Student: The target is a DUF4160 domain-containing protein from Rhodobacterales. Its site combines largely nonpolar strand and loop residues with helical ones, and includes several positive charges.

Target sequence: MPVLVRLQYCVIAMYSNDHNPPHFHILGFDGREAEMRLANLEVAKGNVDRRAIKEAVAWAEPRLDKLKETWNDLQS

Starting antibody Fv: VH: QVQLQQSGTELMRPGASVKISCKAFGYTITKDDMNWMKQRPGQGLDWIGYILPLFDDTTNNRKFKGKATLTVDRSSSTAYMELSSLTSEDSAVYYCARGDILTRESDYWGQGTLVTVSA VL: DIVLTQSPTYLAVSLGQRATISCRASESLLLFGLDLLHWYQQKPGQPPKLLIYRASSLQSGIPARFSGSGSRTDFTLTINPVETDDVATYYCQQGRKPPLTFGSGTKLEIK

Computed backbone of the complex, before any changes:
Amino acid sequence: MPVLVRLQYCVIAMYSNDHNPPHFHILGFDGREAEMRLANLEVAKGNVDRRAIKEAVAWAEPRLDKLKETWNDLQS
Amino acid sequence: QVQLQQSGTELMRPGASVKISCKAFGYTITKDDMNWMKQRPGQGLDWIGYILPLFDDTTNNRKFKGKATLTVDRSSSTAYMELSSLTSEDSAVYYCARGDILTRESDYWGQGTLVTVSA
Amino acid sequence: DIVLTQSPTYLAVSLGQRATISCRASESLLLFGLDLLHWYQQKPGQPPKLLIYRASSLQSGIPARFSGSGSRTDFTLTINPVETDDVATYYCQQGRKPPLTFGSGTKLEIK
């Protein structure tokens, strides 16, 4: 189950056995995707609508510790 | 097998608060949504809101803003809904239900908790 | 808010015949190519039971005489053939966006 949350402009997903460095995926409803690094909440790959990026950062920022914990759990 | 067990019938006075529990069995209460619904006798279903237990992330129907508070205790696999400032309009059966995060169908429901508010 | 309009409100069907229940959404329920419309059965004194999810997918443990069809805004639940166990109220529910909403229900009876 890769989906962590469905937001207004995107879906946040995190996969088991994914490549480093730690990241999550932003899935836009228009079919575009981006990868965002947990270390700095910056896009490392891909492209999604600006509103989806803003929403993902706002959602993730207060939850970073839990997201890092989730990443570690998924890679074990 | 997945099961949701809710707390029992509540007989309440106006102005009081009540907290309804929903204990999950047979799956890990972390990654699925836990939804809450209201159904007055002989009437349809109103969605109150949901909580995503892993992140304590809630989304509430604005109709129930200030009325219902959703929480979860992950260690006991139990979700809670607190209804405040009770009135006769709050008399209903309340259901918890496990929901898909993406597509939001509810595949397993608790048995329901009857709340009756009288003078 | 997305409004779901169910019809008919009451449906009487002879045993062994086909029952057809309609649900119309005030806006498209399509997301990622999936129609986020779900159907439930509710008998008195019981919680709702999921029958069909994503318009046409049959939930595990539900008899194949239940089927769903439709897309975007217009959806149909079909029960064929109707059996005595199907006497219940049926609800559609949209998962497209909060607040999640239900149709007002269709009560099925055997005539």

How do they meet?

Tutor: All structures and effects here come from computation, not from experiment. With each chain numbered sequentially, heavy Phe55 lies against target Leu4, Trp59, Arg63, Lys66 and Leu67. Heavy CDR3 and the light chain surround target Arg6, and light CDR1 covers target Phe29.

Student: What happens with heavy L52I and F55S plus light F32R?

Tutor: This mutant scores far below the start. It has no reliable pose, so its contacts are unknown. Heavy Leu52 originally rests on target Val5, and both phenylalanines cover several target residues. Replacing those rings with polar groups plausibly hurts, but no mutation is isolated.

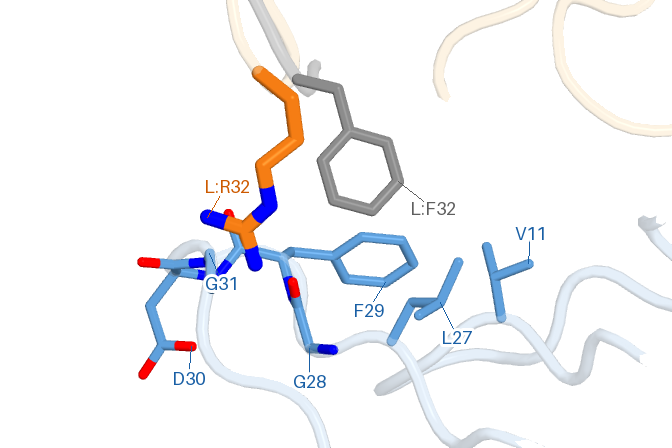
Light F32R overlaid on the parent pose near target Val11 and Phe29, with the old side chain gray, the new orange and the target blue. Only one of the repeated predictions is pictured each time, with dashes for its possible hydrogen bonds; the description keeps to bonds found in a majority of the models.

Student: And heavy L54N?

Tutor: Predicted affinity is about unchanged, so the parent sequence stays. Leucine only grazes target Lys66 and Thr70, whereas asparagine hydrogen-bonds to Lys66. Heavy Phe55 also gains a backbone hydrogen bond to target Arg63. These bonds may merely replace bonds to water.

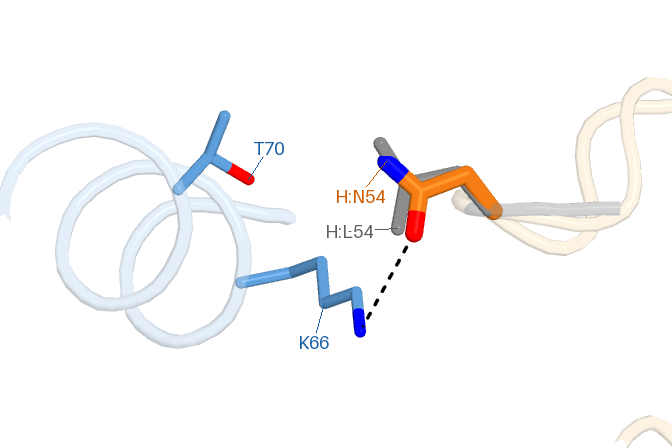
Heavy L54N beside target Lys66 and Thr70.

Student: What about heavy D57G and I101A with light G95A?

Tutor: The calculation strongly disfavors them and finds no dependable pose. In the parent sequence, heavy Asp57 bonds to target Trp59 and Arg63, heavy Ile101 covers target Val3 and Val5, and the light Gly95 backbone hydrogen-bonds to target Arg6. Lost charge pairing, lost packing or crowding could each contribute.

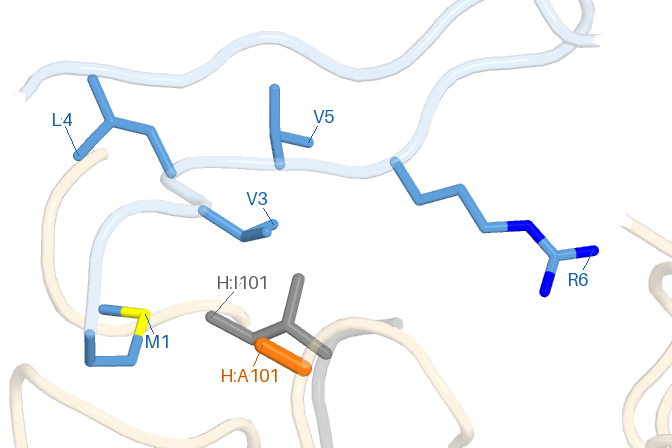
Heavy I101A overlaid on the parent pose near target Val3 and Val5.

Student: How about heavy L54S with light F32L and L36Q?

Tutor: Predicted affinity decreases sharply. Light Leu32 only brushes target Val11 and Gly28, losing the ring's packing there and on Phe29. Heavy Ser54 and light Gln36 remain marginal contacts, like the leucines they replace. That points toward light position 32 without proving it responsible.

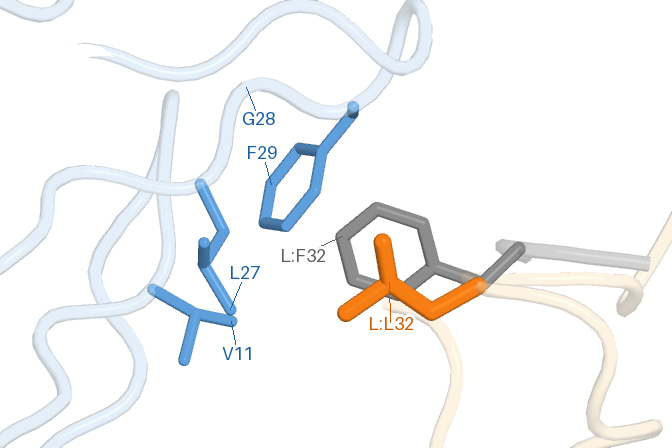
Light F32L near target Val11, Gly28 and Phe29.

Student: What does light F32M do?

Tutor: It scores above the parent sequence and replaces it. Methionine keeps the packing on target Phe29 while giving up that on Val11 and Gly28. Its flexible, nonpolar chain may fit more comfortably, though the contacts alone don't explain the gain.

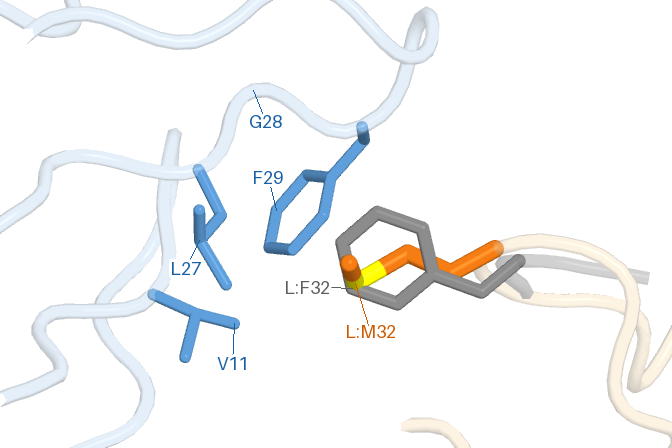
Light F32M near target Val11, Gly28 and Phe29.

Student: And heavy L54I?

Tutor: The predicted effect is negative. In the current parent sequence, leucine leans on target Lys66, while isoleucine scarcely reaches Lys66 or Thr70. Branching nearer the backbone may suit this spot less well.

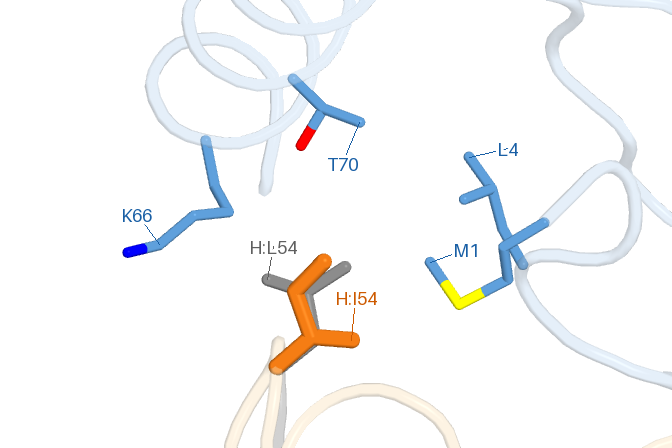
Heavy L54I near target Lys66 and Thr70.

Student: What about light L36G and R96K?

Tutor: This mutant is expected to be a weaker binder. Lysine preserves the backbone hydrogen bond to target Arg6, but glycine loses leucine's faint contact with it, and heavy Phe55 comes away from target Leu4. Glycine might loosen the loop, though the two effects cannot be separated.

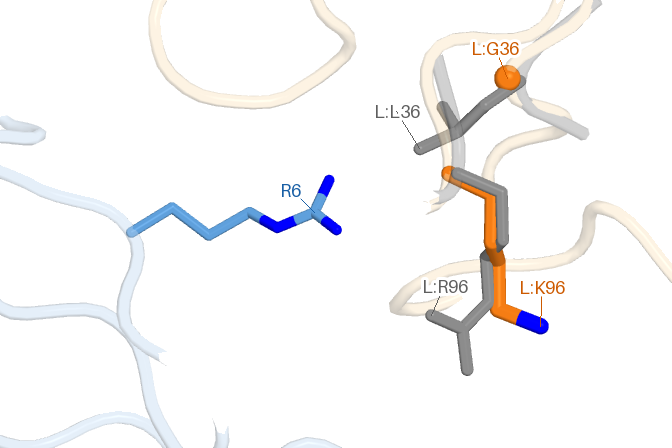
Light R96K and L36G around target Arg6.

Student: How do heavy P53V and L54N fare with light R96H?

Tutor: The calculation favors them, and all three enter the parent sequence. Heavy Asn54 trades packing on target Lys66 for a hydrogen bond to Thr70. Heavy position 53 still makes no lasting contact, and light His96 retains the backbone bond to target Arg6. Since L54N alone is neutral in the starting sequence, the gain may depend on the other mutations or the combination.

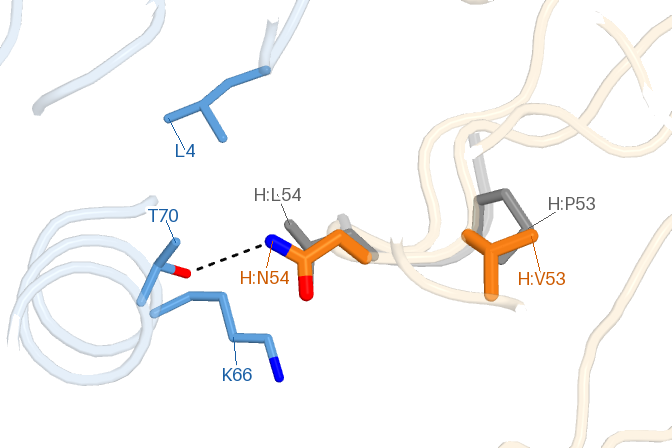
Heavy L54N and P53V near target Leu4, Lys66 and Thr70.

Student: And heavy D57L and L102S with light H96W?

Tutor: Predicted affinity decreases greatly, with no trustworthy pose. The mutations remove the charge that pairs with target Arg63 and the leucine covering target Val3 and Arg6, and they enlarge a residue whose backbone holds Arg6. Any of these could matter.

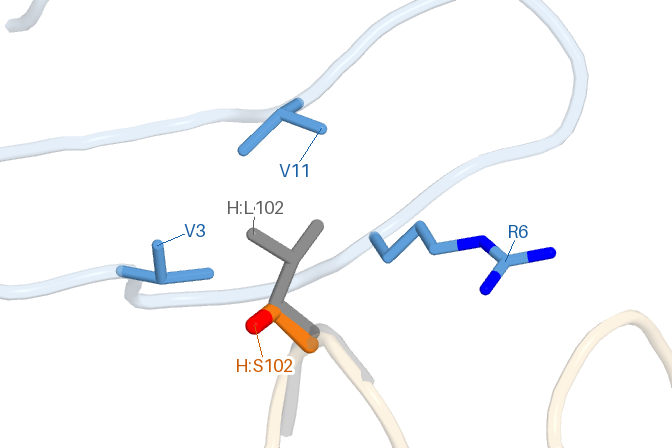
Heavy L102S overlaid on the parent pose near target Val3, Arg6 and Val11.

Student: What about heavy N54F and L102W with light L31Y?

Tutor: This mutant scores far below the parent sequence and cannot be placed confidently. Phenylalanine cannot make asparagine's side-chain bond to target Thr70. Both leucines already fit against target Arg6, with Val3 or Phe29 alongside, so larger rings may crowd that region.

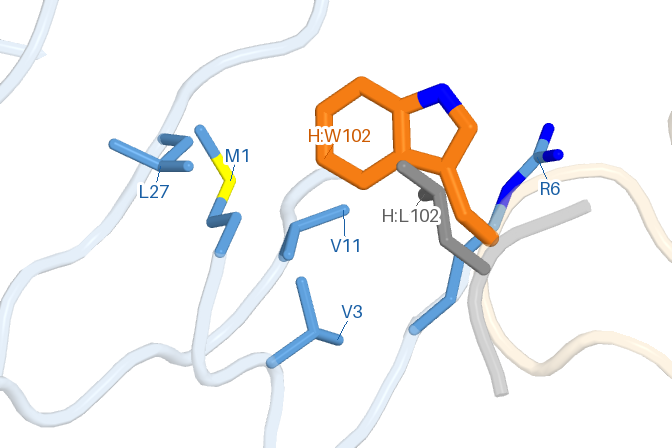
Heavy L102W near target Val3, Arg6 and Val11.

Student: How about heavy D57Y with light H96S and K97P?

Tutor: The calculation disfavors them. Tyrosine lies against target Val5, Leu7, Trp59 and Arg63 but forfeits the salt bridge. Light Ser96 keeps the backbone bond to target Arg6, and light position 97 stays peripheral. Elsewhere, heavy Asn54 switches from target Thr70 to Lys66, heavy Phe55 and Arg104 gain hydrogen bonds, and heavy Ile101 loses target Leu4.

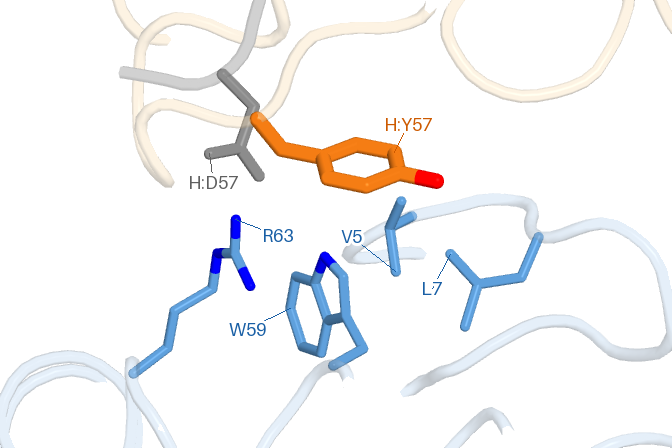
Heavy D57Y among target Val5, Leu7, Trp59 and Arg63.

Student: And heavy D57Y alone?

Tutor: It also scores below the parent sequence. Tyrosine meets target Val5, Leu7 and Trp59, and the same shifts occur elsewhere without the light mutations. The added packing apparently fails to repay the lost salt bridge to target Arg63.

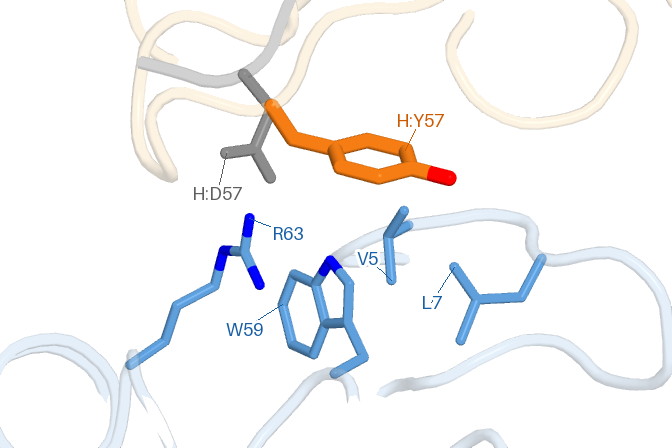
Heavy D57Y beside target Val5, Leu7, Trp59 and Arg63.

Student: What do heavy D32Y and light L34M do?

Tutor: Predicted affinity increases, and both join the parent sequence. Neither position touches the target consistently, before or after, so contacts don't explain this. An indirect effect on loop shape is possible.

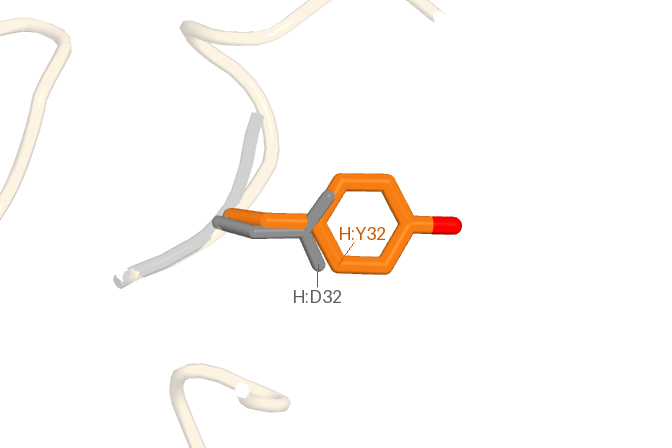
Heavy D32Y, with no target residue close enough to draw.

Student: And heavy K31A with S106L?

Tutor: The predicted effect is neutral, and neither is kept. Old and new residues alike lack stable target contacts.

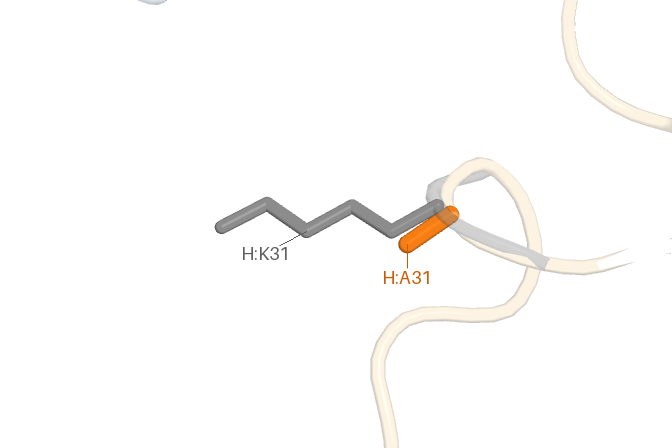
Heavy K31A, with no target residue nearby.

Student: What about heavy L102V?

Tutor: It is expected to be a much weaker binder. Valine retains packing on target Val3 and Val11 and the backbone bond to Arg6, but no longer lies against that arginine. Leucine's extra carbon seems to supply the necessary reach, so even a conservative mutation can be costly.

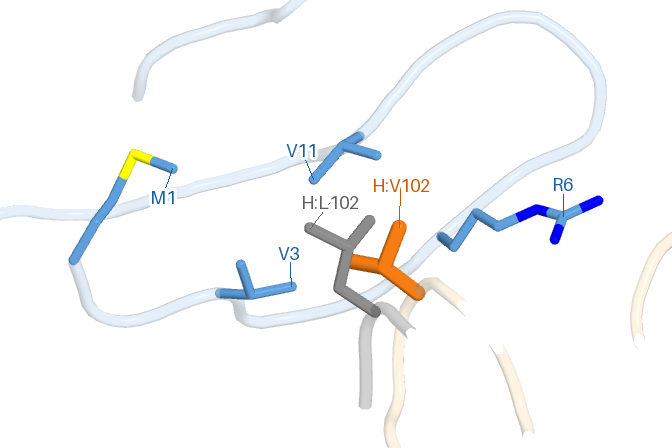
Heavy L102V near target Val3, Arg6 and Val11.

Student: How do heavy I29F and T58V fare?

Tutor: They score about level with the parent sequence, which stays. Neither position engages the target steadily in either form. Heavy Asp57 regains a hydrogen bond to target Trp59, without evident benefit.

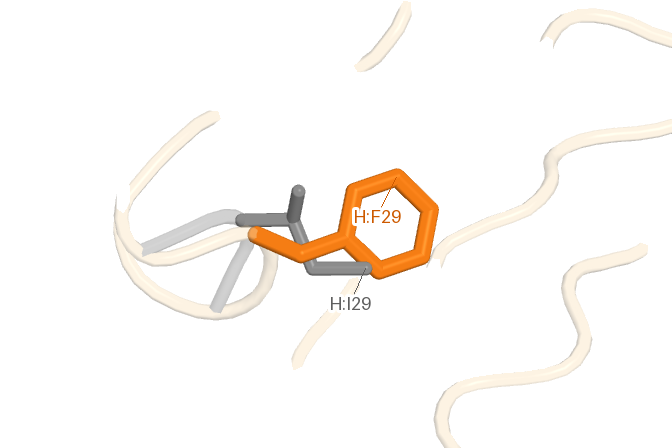
Heavy I29F, with no target residue in range.

Student: And light L36W with G95Y?

Tutor: The predicted effect is strongly negative, and no convincing pose emerges. In the parent sequence, light Leu36 skims target Arg6 and the light Gly95 backbone bonds to it. Two large rings may leave that arginine too little room.

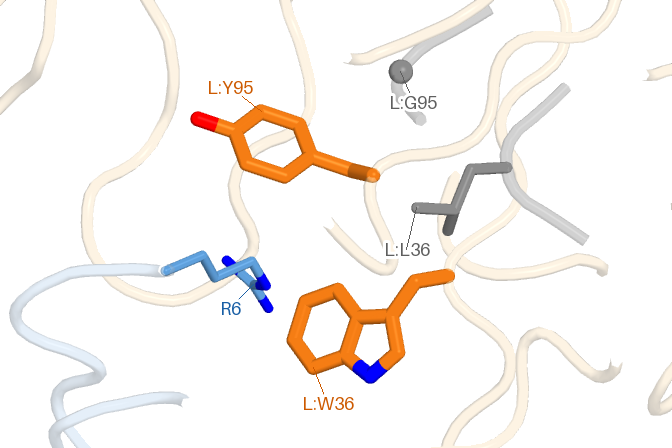
Light G95Y and L36W around target Arg6.

Student: Which design comes out best overall?

Tutor: The one carrying heavy D32Y, P53V and L54N with light F32M, L34M and R96H. It scores far above the start, and its interface is predicted with confidence.

Its sequence: VH: QVQLQQSGTELMRPGASVKISCKAFGYTITKYDMNWMKQRPGQGLDWIGYILVNFDDTTNNRKFKGKATLTVDRSSSTAYMELSSLTSEDSAVYYCARGDILTRESDYWGQGTLVTVSA VL: DIVLTQSPTYLAVSLGQRATISCRASESLLLMGMDLLHWYQQKPGQPPKLLIYRASSLQSGIPARFSGSGSRTDFTLTINPVETDDVATYYCQQGHKPPLTFGSGTKLEIK

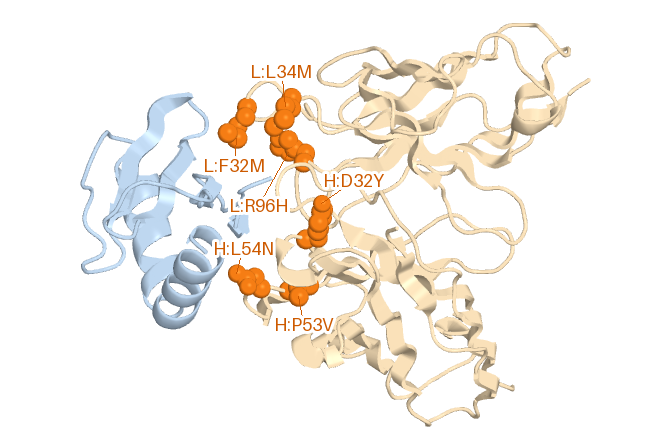
The final complex, with the target pale blue, the binder pale orange and the side chains that differ from the start as orange spheres.

Student: So what does this target want from a binder?

Tutor: The predictions favor a close fit around target Arg6, with leucines at heavy 102 and light 31 and backbone hydrogen bonds from heavy 102 and light 95 and 96. They also favor aspartate at heavy 57 opposite target Arg63, and flexible, nonpolar methionine at light 32 against target Phe29 and Val11. Single mutations support the choices at heavy 57, heavy 102 and light 32.

Aromatic heavy Phe55 covers the helical patch, and aliphatic heavy Leu52 and Ile101 cover target Val5, although these change only in combinations. Heavy 54 accommodates asparagine near target Thr70.

The predictions argue against shortening heavy Leu102, exchanging the salt bridge for packing, or putting isoleucine at heavy 54. Less directly, they discourage stripping away the nonpolar contacts or crowding target Arg6 with large rings.